Researcher: The target is a bacterial protein of the nuclear transport factor 2 family, with this sequence: MPALPDRRTMLRVGLATAVPAAVVAATAVPAAAHTPALRERDVTRWMTAYLKAWQTKDADAVVRLFTPDAEYQSVPSVPDQMFRGSRQIHDYWVGVTAPQTGMSGIQGTPIVSGNRAAIEIWVTMQVPSDTDGTMGWVTLIETNILDFATPTLCSRNIEYSRIMTGKIAPPAGWGRR

Our starting design is a 65-residue minibinder: DDDRRAAYLFVFMKYGFPDLLAAYAEAAANKGKSDEARKEYERVKKAFFRVVKELQRQGLIEPDD

The predicted pose of the binder on its target:
Amino acid sequence: MPALPDRRTMLRVGLATAVPAAVVAATAVPAAAHTPALRERDVTRWMTAYLKAWQTKDADAVVRLFTPDAEYQSVPSVPDQMFRGSRQIHDYWVGVTAPQTGMSGIQGTPIVSGNRAAIEIWVTMQVPSDTDGTMGWVTLIETNILDFATPTLCSRNIEYSRIMTGKIAPPAGWGRR
Amino acid sequence: DDDRRAAYLFVFMKYGFPDLLAAYAEAAANKGKSDEARKEYERVKKAFFRVVKELQRQGLIEPDD
């Protein structure tokens, strides 16, 4: 029974030598590698790149922050606002950012548990107020719930947000621990 | 005023009310063409702002001033 494809096979091969067994034992299967834990600084770096990609309307940069099969919910549990994989995330970001101008965003200190994070952002931007090209300011207050596959790649993003009229500054102390 | 319309349009696109948004835009574009078009505009406008009030009640958009 190969418990894993090759672990048992490798051990059998290693049994064949006496003195080079110490050398062959040096080629023995190493202790199982640990997975790096997600840290606050990983999430902060990820969100910094995310906000930069937003400001520059760089949908390819957004996609590079996600796994190839990532799930993206721009509204929680709304089927028409659920996107799966690089192409759908890319197309969503192209479409949503196209009419925006003057985007500026800041992030709070993330909350991390295992490979999952919660992080809030405060974003101001201009978006269309009419079909004639007239623009208005909105302020988006959002919490992202993120599942990370690695410390640099998100596999699931769910956005919880509130929209306010105008360009509104965050309250003092917003986003700090 | 422009900021408020921007917020409503943004929220309607984000929360999946595109049919009502499209109906409101179409009714607004047609409102001056006949009495029937004006009545339709008033009806659709009422439906539109009923959704706005519900989104405000749920805290998804800020209340009016």

Where does it sit?

Modeller: Mainly against the target's strands, around Met125 to Pro128, Met135 to Glu142 and Glu159 to Thr165, and on nearby loops. All structures and effects on binding here are computed predictions, not measurements. Each mutant is compared with the reference, the best design so far.

Researcher: What does Asp3→Ala/Arg4→Lys/Tyr15→Phe in the binder do to affinity?

Modeller: It is predicted to lower it sharply. In the reference's first helix, Asp3 hydrogen-bonds to the target's Trp137 backbone, Arg4 rests against target Thr165, and Tyr15 hydrogen-bonds to target Ser161. The mutant has no reliable placement. Losing the carboxylate and the tyrosine hydroxyl could both matter, but no single substitution can be blamed.

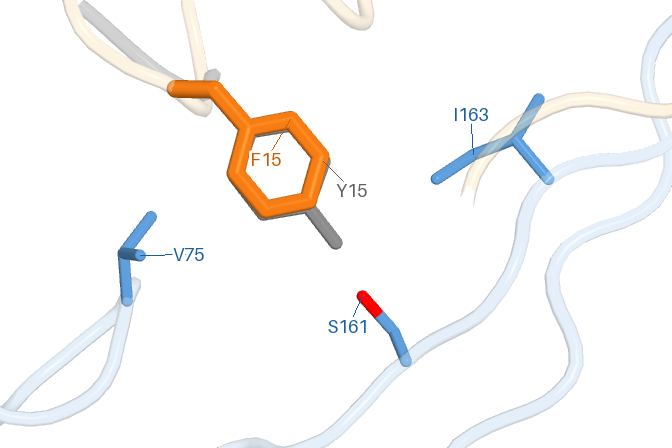
Tyr15→Phe, overlaid on the reference pose, with the old side chain gray, the new one orange, and target Val75, Ser161 and Ile163 blue. Here and below, any dashes link polar atoms that lie close in one sampled model; the text goes by what most predictions agree on, which may be fewer bonds.

Researcher: Is the Arg4→Leu version a better binder than the reference?

Modeller: No, it is predicted to be poorer. Arg4 lies against target Thr165, and with leucine the binding arrangement becomes uncertain. A flexible, polar side chain may suit that threonine better than a branched hydrocarbon.

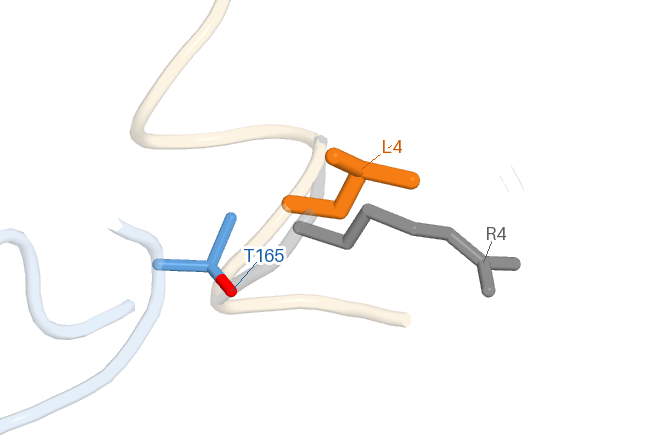
Arg4→Leu beside target Thr165.

Researcher: Should Ala6→Ile bind worse than the reference?

Modeller: Yes, far worse in the prediction. Ala6 nestles against target Val127, Ser129 and Gly136, whereas the mutant finds no convincing fit. The helix probably lies too close to the target here to accommodate isoleucine.

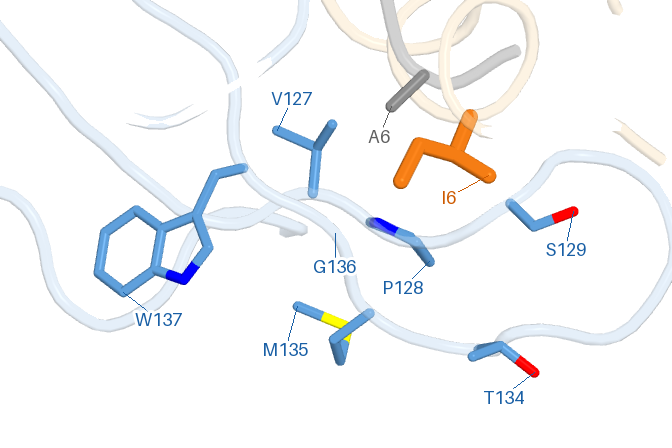
Ala6→Ile among target residues including Val127, Ser129 and Gly136.

Researcher: Does Arg5→Pro gain or lose affinity?

Modeller: It loses a great deal of predicted affinity. Arg5 touches target Ser129 and hydrogen-bonds to its backbone, while the mutant's contacts are unresolved. Proline cannot donate a hydrogen bond and may also distort the first helix.

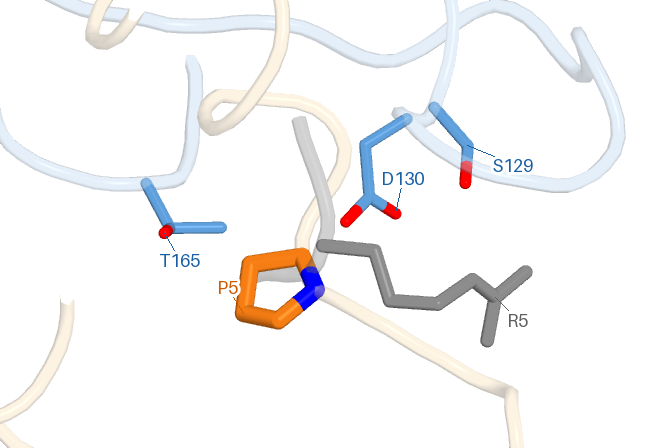
Arg5→Pro with target Ser129, Asp130 and Thr165.

Researcher: Tell me what Asp3→Met does to affinity.

Modeller: It lowers computed affinity steeply. Asp3 sits against target Gly136, Trp137 and Gly166, bonding to the Trp137 backbone. With methionine, no dependable complex emerges. Exposed backbone plausibly calls for a short polar partner, and methionine is long and nonpolar.

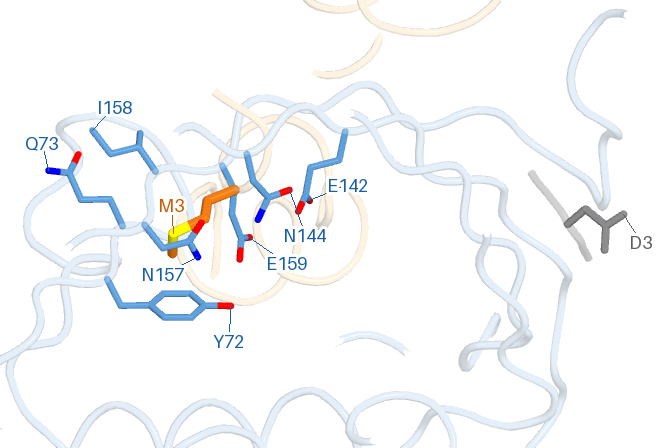
Asp3→Met, overlaid on the reference pose, with target residues including Tyr72, Glu142 and Glu159.

Researcher: Does Ala25→Asn make a better binder?

Modeller: Yes, it is predicted to, and it becomes the reference. Ala25, in the second helix, has no consistent contact with the target, but asparagine reaches target Thr131. The longer polar side chain seems to extend the interface onto that loop.

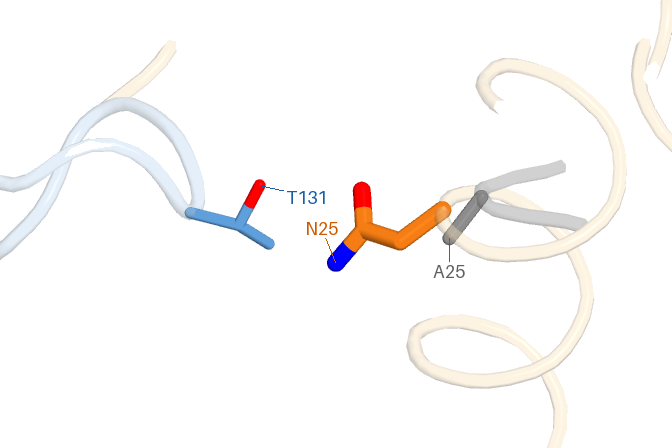
Ala25→Asn beside target Thr131.

Researcher: Would you expect Lys14→Thr to bind worse?

Modeller: Yes, much worse, as modelled. Lys14, in the first helix, forms a salt bridge with target Glu159 and a hydrogen bond to the target's Ser74 backbone. The mutant cannot be placed with confidence. Threonine is uncharged and probably too short to reach either partner.

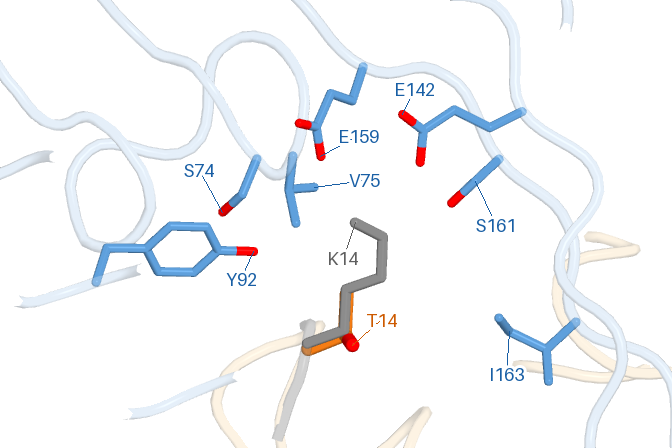
Lys14→Thr with target residues including Ser74, Glu142 and Glu159.

Researcher: Explain whether Asp2→Leu gains or loses affinity.

Modeller: It loses predicted affinity. Both side chains touch target Thr134 from the start of the first helix. Binder Lys14 gains a salt bridge to target Glu142, and binder Asp3 and Phe10 add contacts, but Arg5 loses its bond to the target's Ser129 backbone. These mixed changes don't readily explain the result.

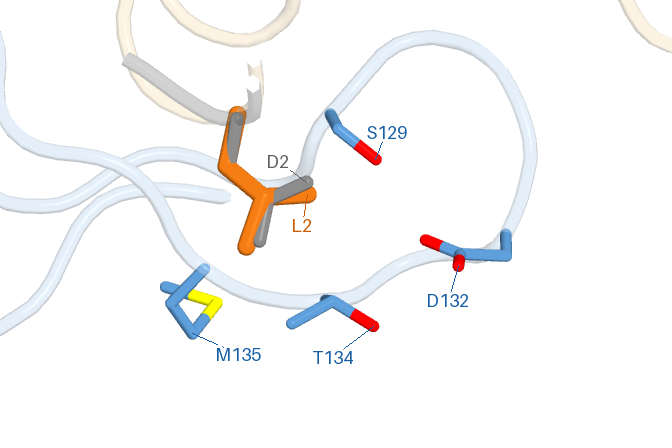
Asp2→Leu with target Ser129, Asp132, Thr134 and Met135.

Researcher: What happens to affinity with Leu9→Arg?

Modeller: Predicted affinity rises, and Arg9 joins Asn25 in the reference. From the first helix, leucine touches target Ser129, while arginine also reaches Pro128. A long, charged side chain may better suit this polar edge, near target Asp130. The gain comes even though binder Tyr15, Gly59 and Glu62 lose hydrogen bonds to the target.

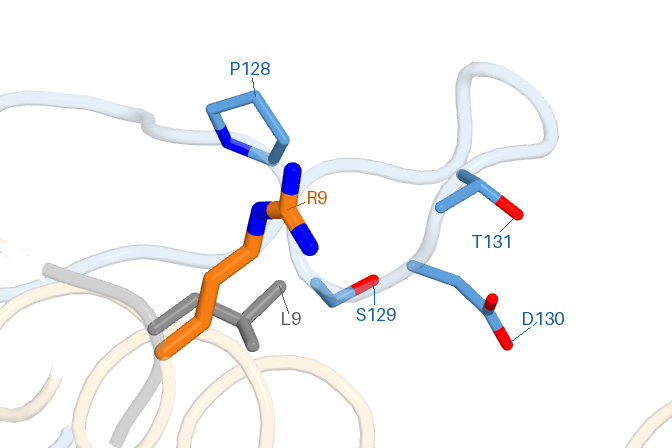
Leu9→Arg with target Pro128, Ser129, Asp130 and Thr131.

Researcher: Is Phe10→Ile a better binder than this reference?

Modeller: No, it is modelled as far poorer. Phe10, in the first helix, covers a hydrophobic patch of target Met125, Val127 and Ile163, and the mutant has no well-defined position. Isoleucine is hydrophobic too, but probably cannot span the patch as the ring does.

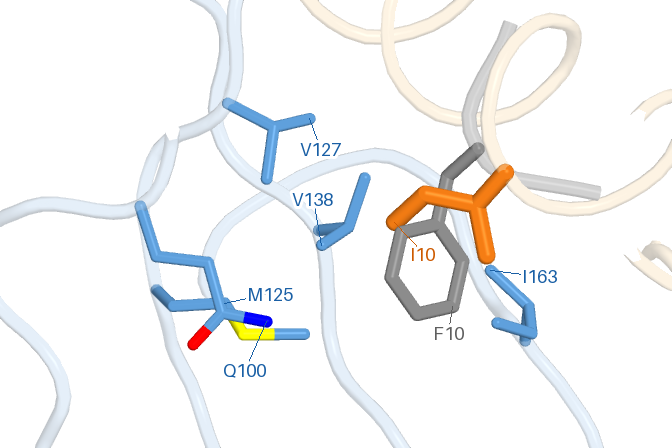
Phe10→Ile with target residues including Met125, Val127 and Ile163.

Researcher: Should Asp3→Val weaken binding?

Modeller: Yes, the predicted weakening is large. The reference has Asp3 bonded to the target's Trp137 backbone, while the mutant gives no trustworthy arrangement. Valine and methionine differ in size and shape yet fare alike, which suggests that the missing carboxylate is the problem.

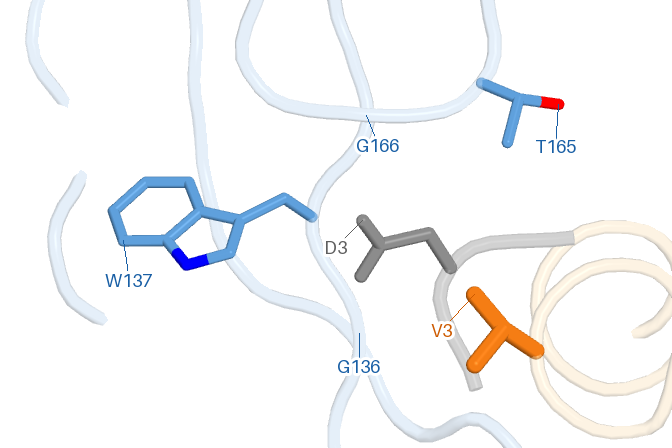
Asp3→Val, overlaid on the reference pose, with target Gly136, Trp137, Thr165 and Gly166.

Researcher: Is affinity gained or lost with Glu62→Asp?

Modeller: Gained, by the prediction, so Asp62 is carried forward. Either residue, in the binder's loop, pairs backbone to backbone with target Ile163 and touches Met164 and Thr165. Aspartate adds hydrogen bonds to the backbone and side chain of Thr165, perhaps because its shorter reach positions the carboxylate well. Binder Arg4 also bonds to that threonine, and Gly59 regains its bond to target Arg162, although binder Ile61 eases away from target Ile163.

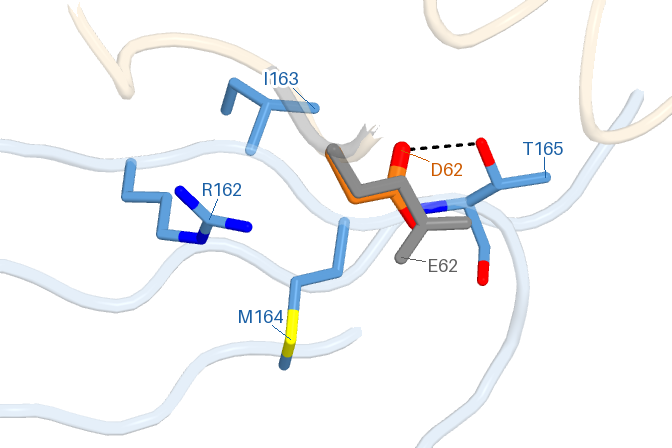
Glu62→Asp with target Arg162, Ile163, Met164 and Thr165.

Researcher: Tell me what Val11→Gly/Phe12→Val/Asp62→Glu does to affinity.

Modeller: It raises predicted affinity, and all three substitutions enter the reference. In the first helix, Val11 leans on target Ile163, which glycine only grazes, and neither residue at position 12 holds a target contact. The restored Glu62 keeps its bonds to the target's backbone but loses the one to the Thr165 side chain.

Elsewhere, binder Met13 now meets target Val96, and binder Tyr15 gains bonds to the backbone of target Ser161 and Arg162. Binder Arg4 and Lys14 let go of target Thr165 and Val75, respectively. Smaller side chains may let the helix settle differently, but the credit cannot be divided.

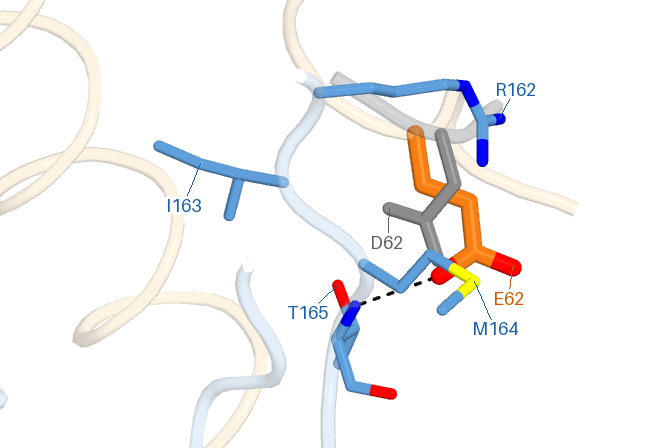
Asp62→Glu with target Arg162, Ile163, Met164 and Thr165.

Researcher: Is the Gly11→Asp version a better binder?

Modeller: No, it is expected to be much poorer. Gly11 lies just at the edge of target Ile163, and with aspartate the binder's placement is unclear. Pushing a charge toward that hydrophobic surface is probably costly.

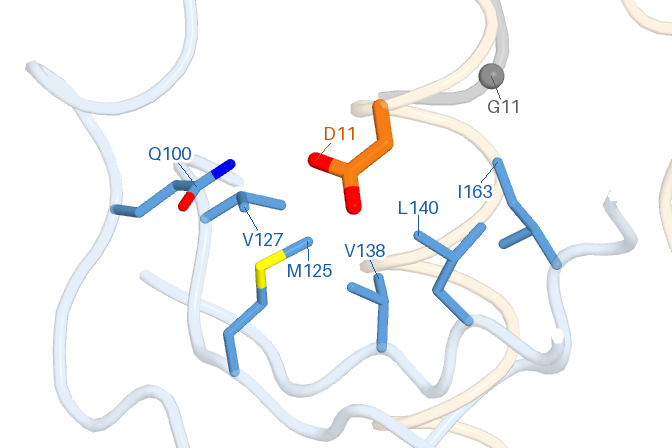
Gly11→Asp, overlaid on the reference pose, with target residues including Met125, Leu140 and Ile163.

Researcher: Should Ile61→Val bind worse than the reference?

Modeller: No, predicted binding is about the same, and the reference keeps Ile61. In this loop position, isoleucine only brushes target Ile163, while valine rests against it more fully. The two similar side chains appear interchangeable here.

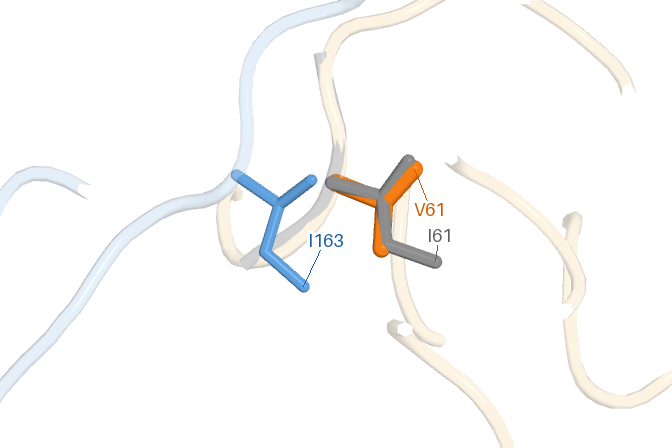
Ile61→Val beside target Ile163, with the reference binder overlaid on the mutant's pose.

Researcher: Does Ala6→Phe/Gly11→Ala/Pro18→Ser gain or lose affinity?

Modeller: It suffers a large predicted loss. Phe6 keeps target Ser129 and Gly136 but trades Val127 for Met135. Ala11, like glycine, hardly reaches target Ile163, and Ser18, in the second helix, loses proline's faint contact with target Gln81.

The binder shifts, and its Asp3 parts from target Trp137 and Gly166, although its Arg9 and Ile61 gain contacts. Crowding at position 6 would agree with the isoleucine result, but the other substitutions may contribute.

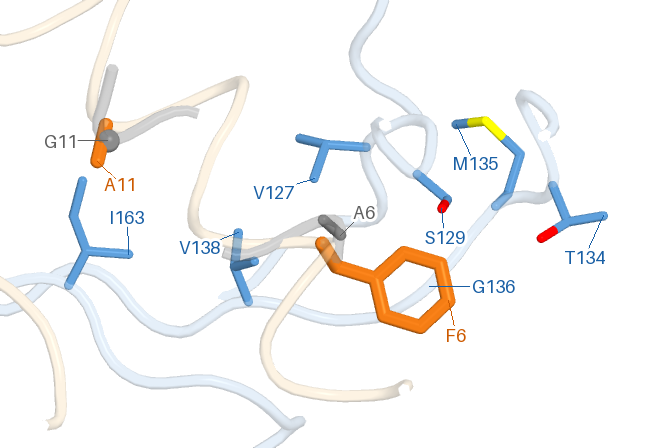
Ala6→Phe/Gly11→Ala with target residues including Val127, Met135, Gly136 and Ile163.

Researcher: What does Lys31→Asp do to affinity?

Modeller: It leaves computed affinity essentially unchanged, so Lys31 stays. Neither residue makes a lasting target contact from this part of the second helix, which probably explains why reversing the charge matters so little.

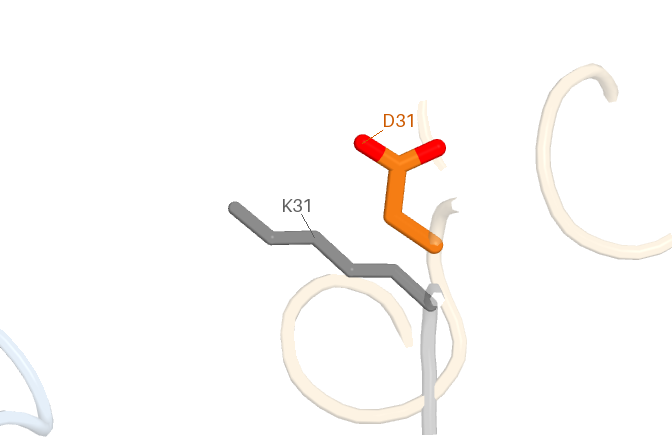
Lys31→Asp, with no target residue near enough to be drawn.

Researcher: Which design comes out best overall?

Modeller: The one carrying Leu9→Arg/Val11→Gly/Phe12→Val/Ala25→Asn. It has a confidently modelled interface and is predicted to bind far better than the start. Its sequence is: DDDRRAAYRFGVMKYGFPDLLAAYNEAAANKGKSDEARKEYERVKKAFFRVVKELQRQGLIEPDD

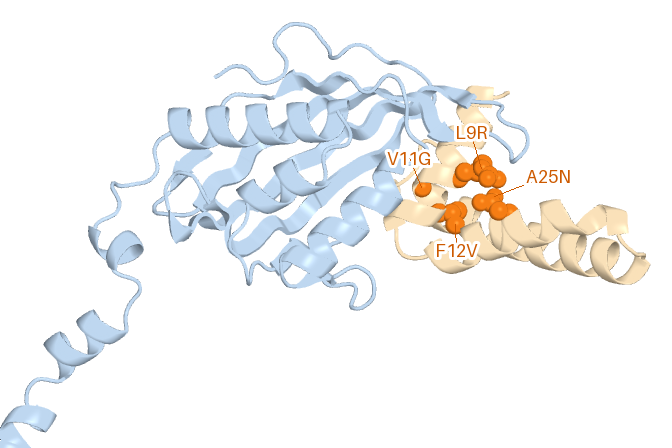
The whole final complex, with the target pale blue, the binder pale orange and the side chains that differ from the start as orange spheres.

Researcher: What does this target want from a binder?

Modeller: The predictions favor a first helix with aspartate at 3 for the target's Trp137 backbone, a small residue at 6, an aromatic ring at 10 for the hydrophobic patch, and lysine at 14 for target Glu159. Binder Tyr15 bonds to the strand around target Ser161, though its contribution is not isolated.

They also favor polar side chains, Arg5, Arg9 and Asn25, along the target's stretch from Pro128 to Thr131. The binder's loop from Gly59 to Glu62 pairs with the strand around target Ile163, and either acidic residue can serve at 62, depending on the rest of the design. Binder Gly11 and Val12 are supported only as a set with Glu62.

The predictions argue against nonpolar replacements at binder positions 2 to 4, proline at 5, bulk at 6, a smaller branched residue at 10, a negative charge at 11 and a short, neutral side chain at 14.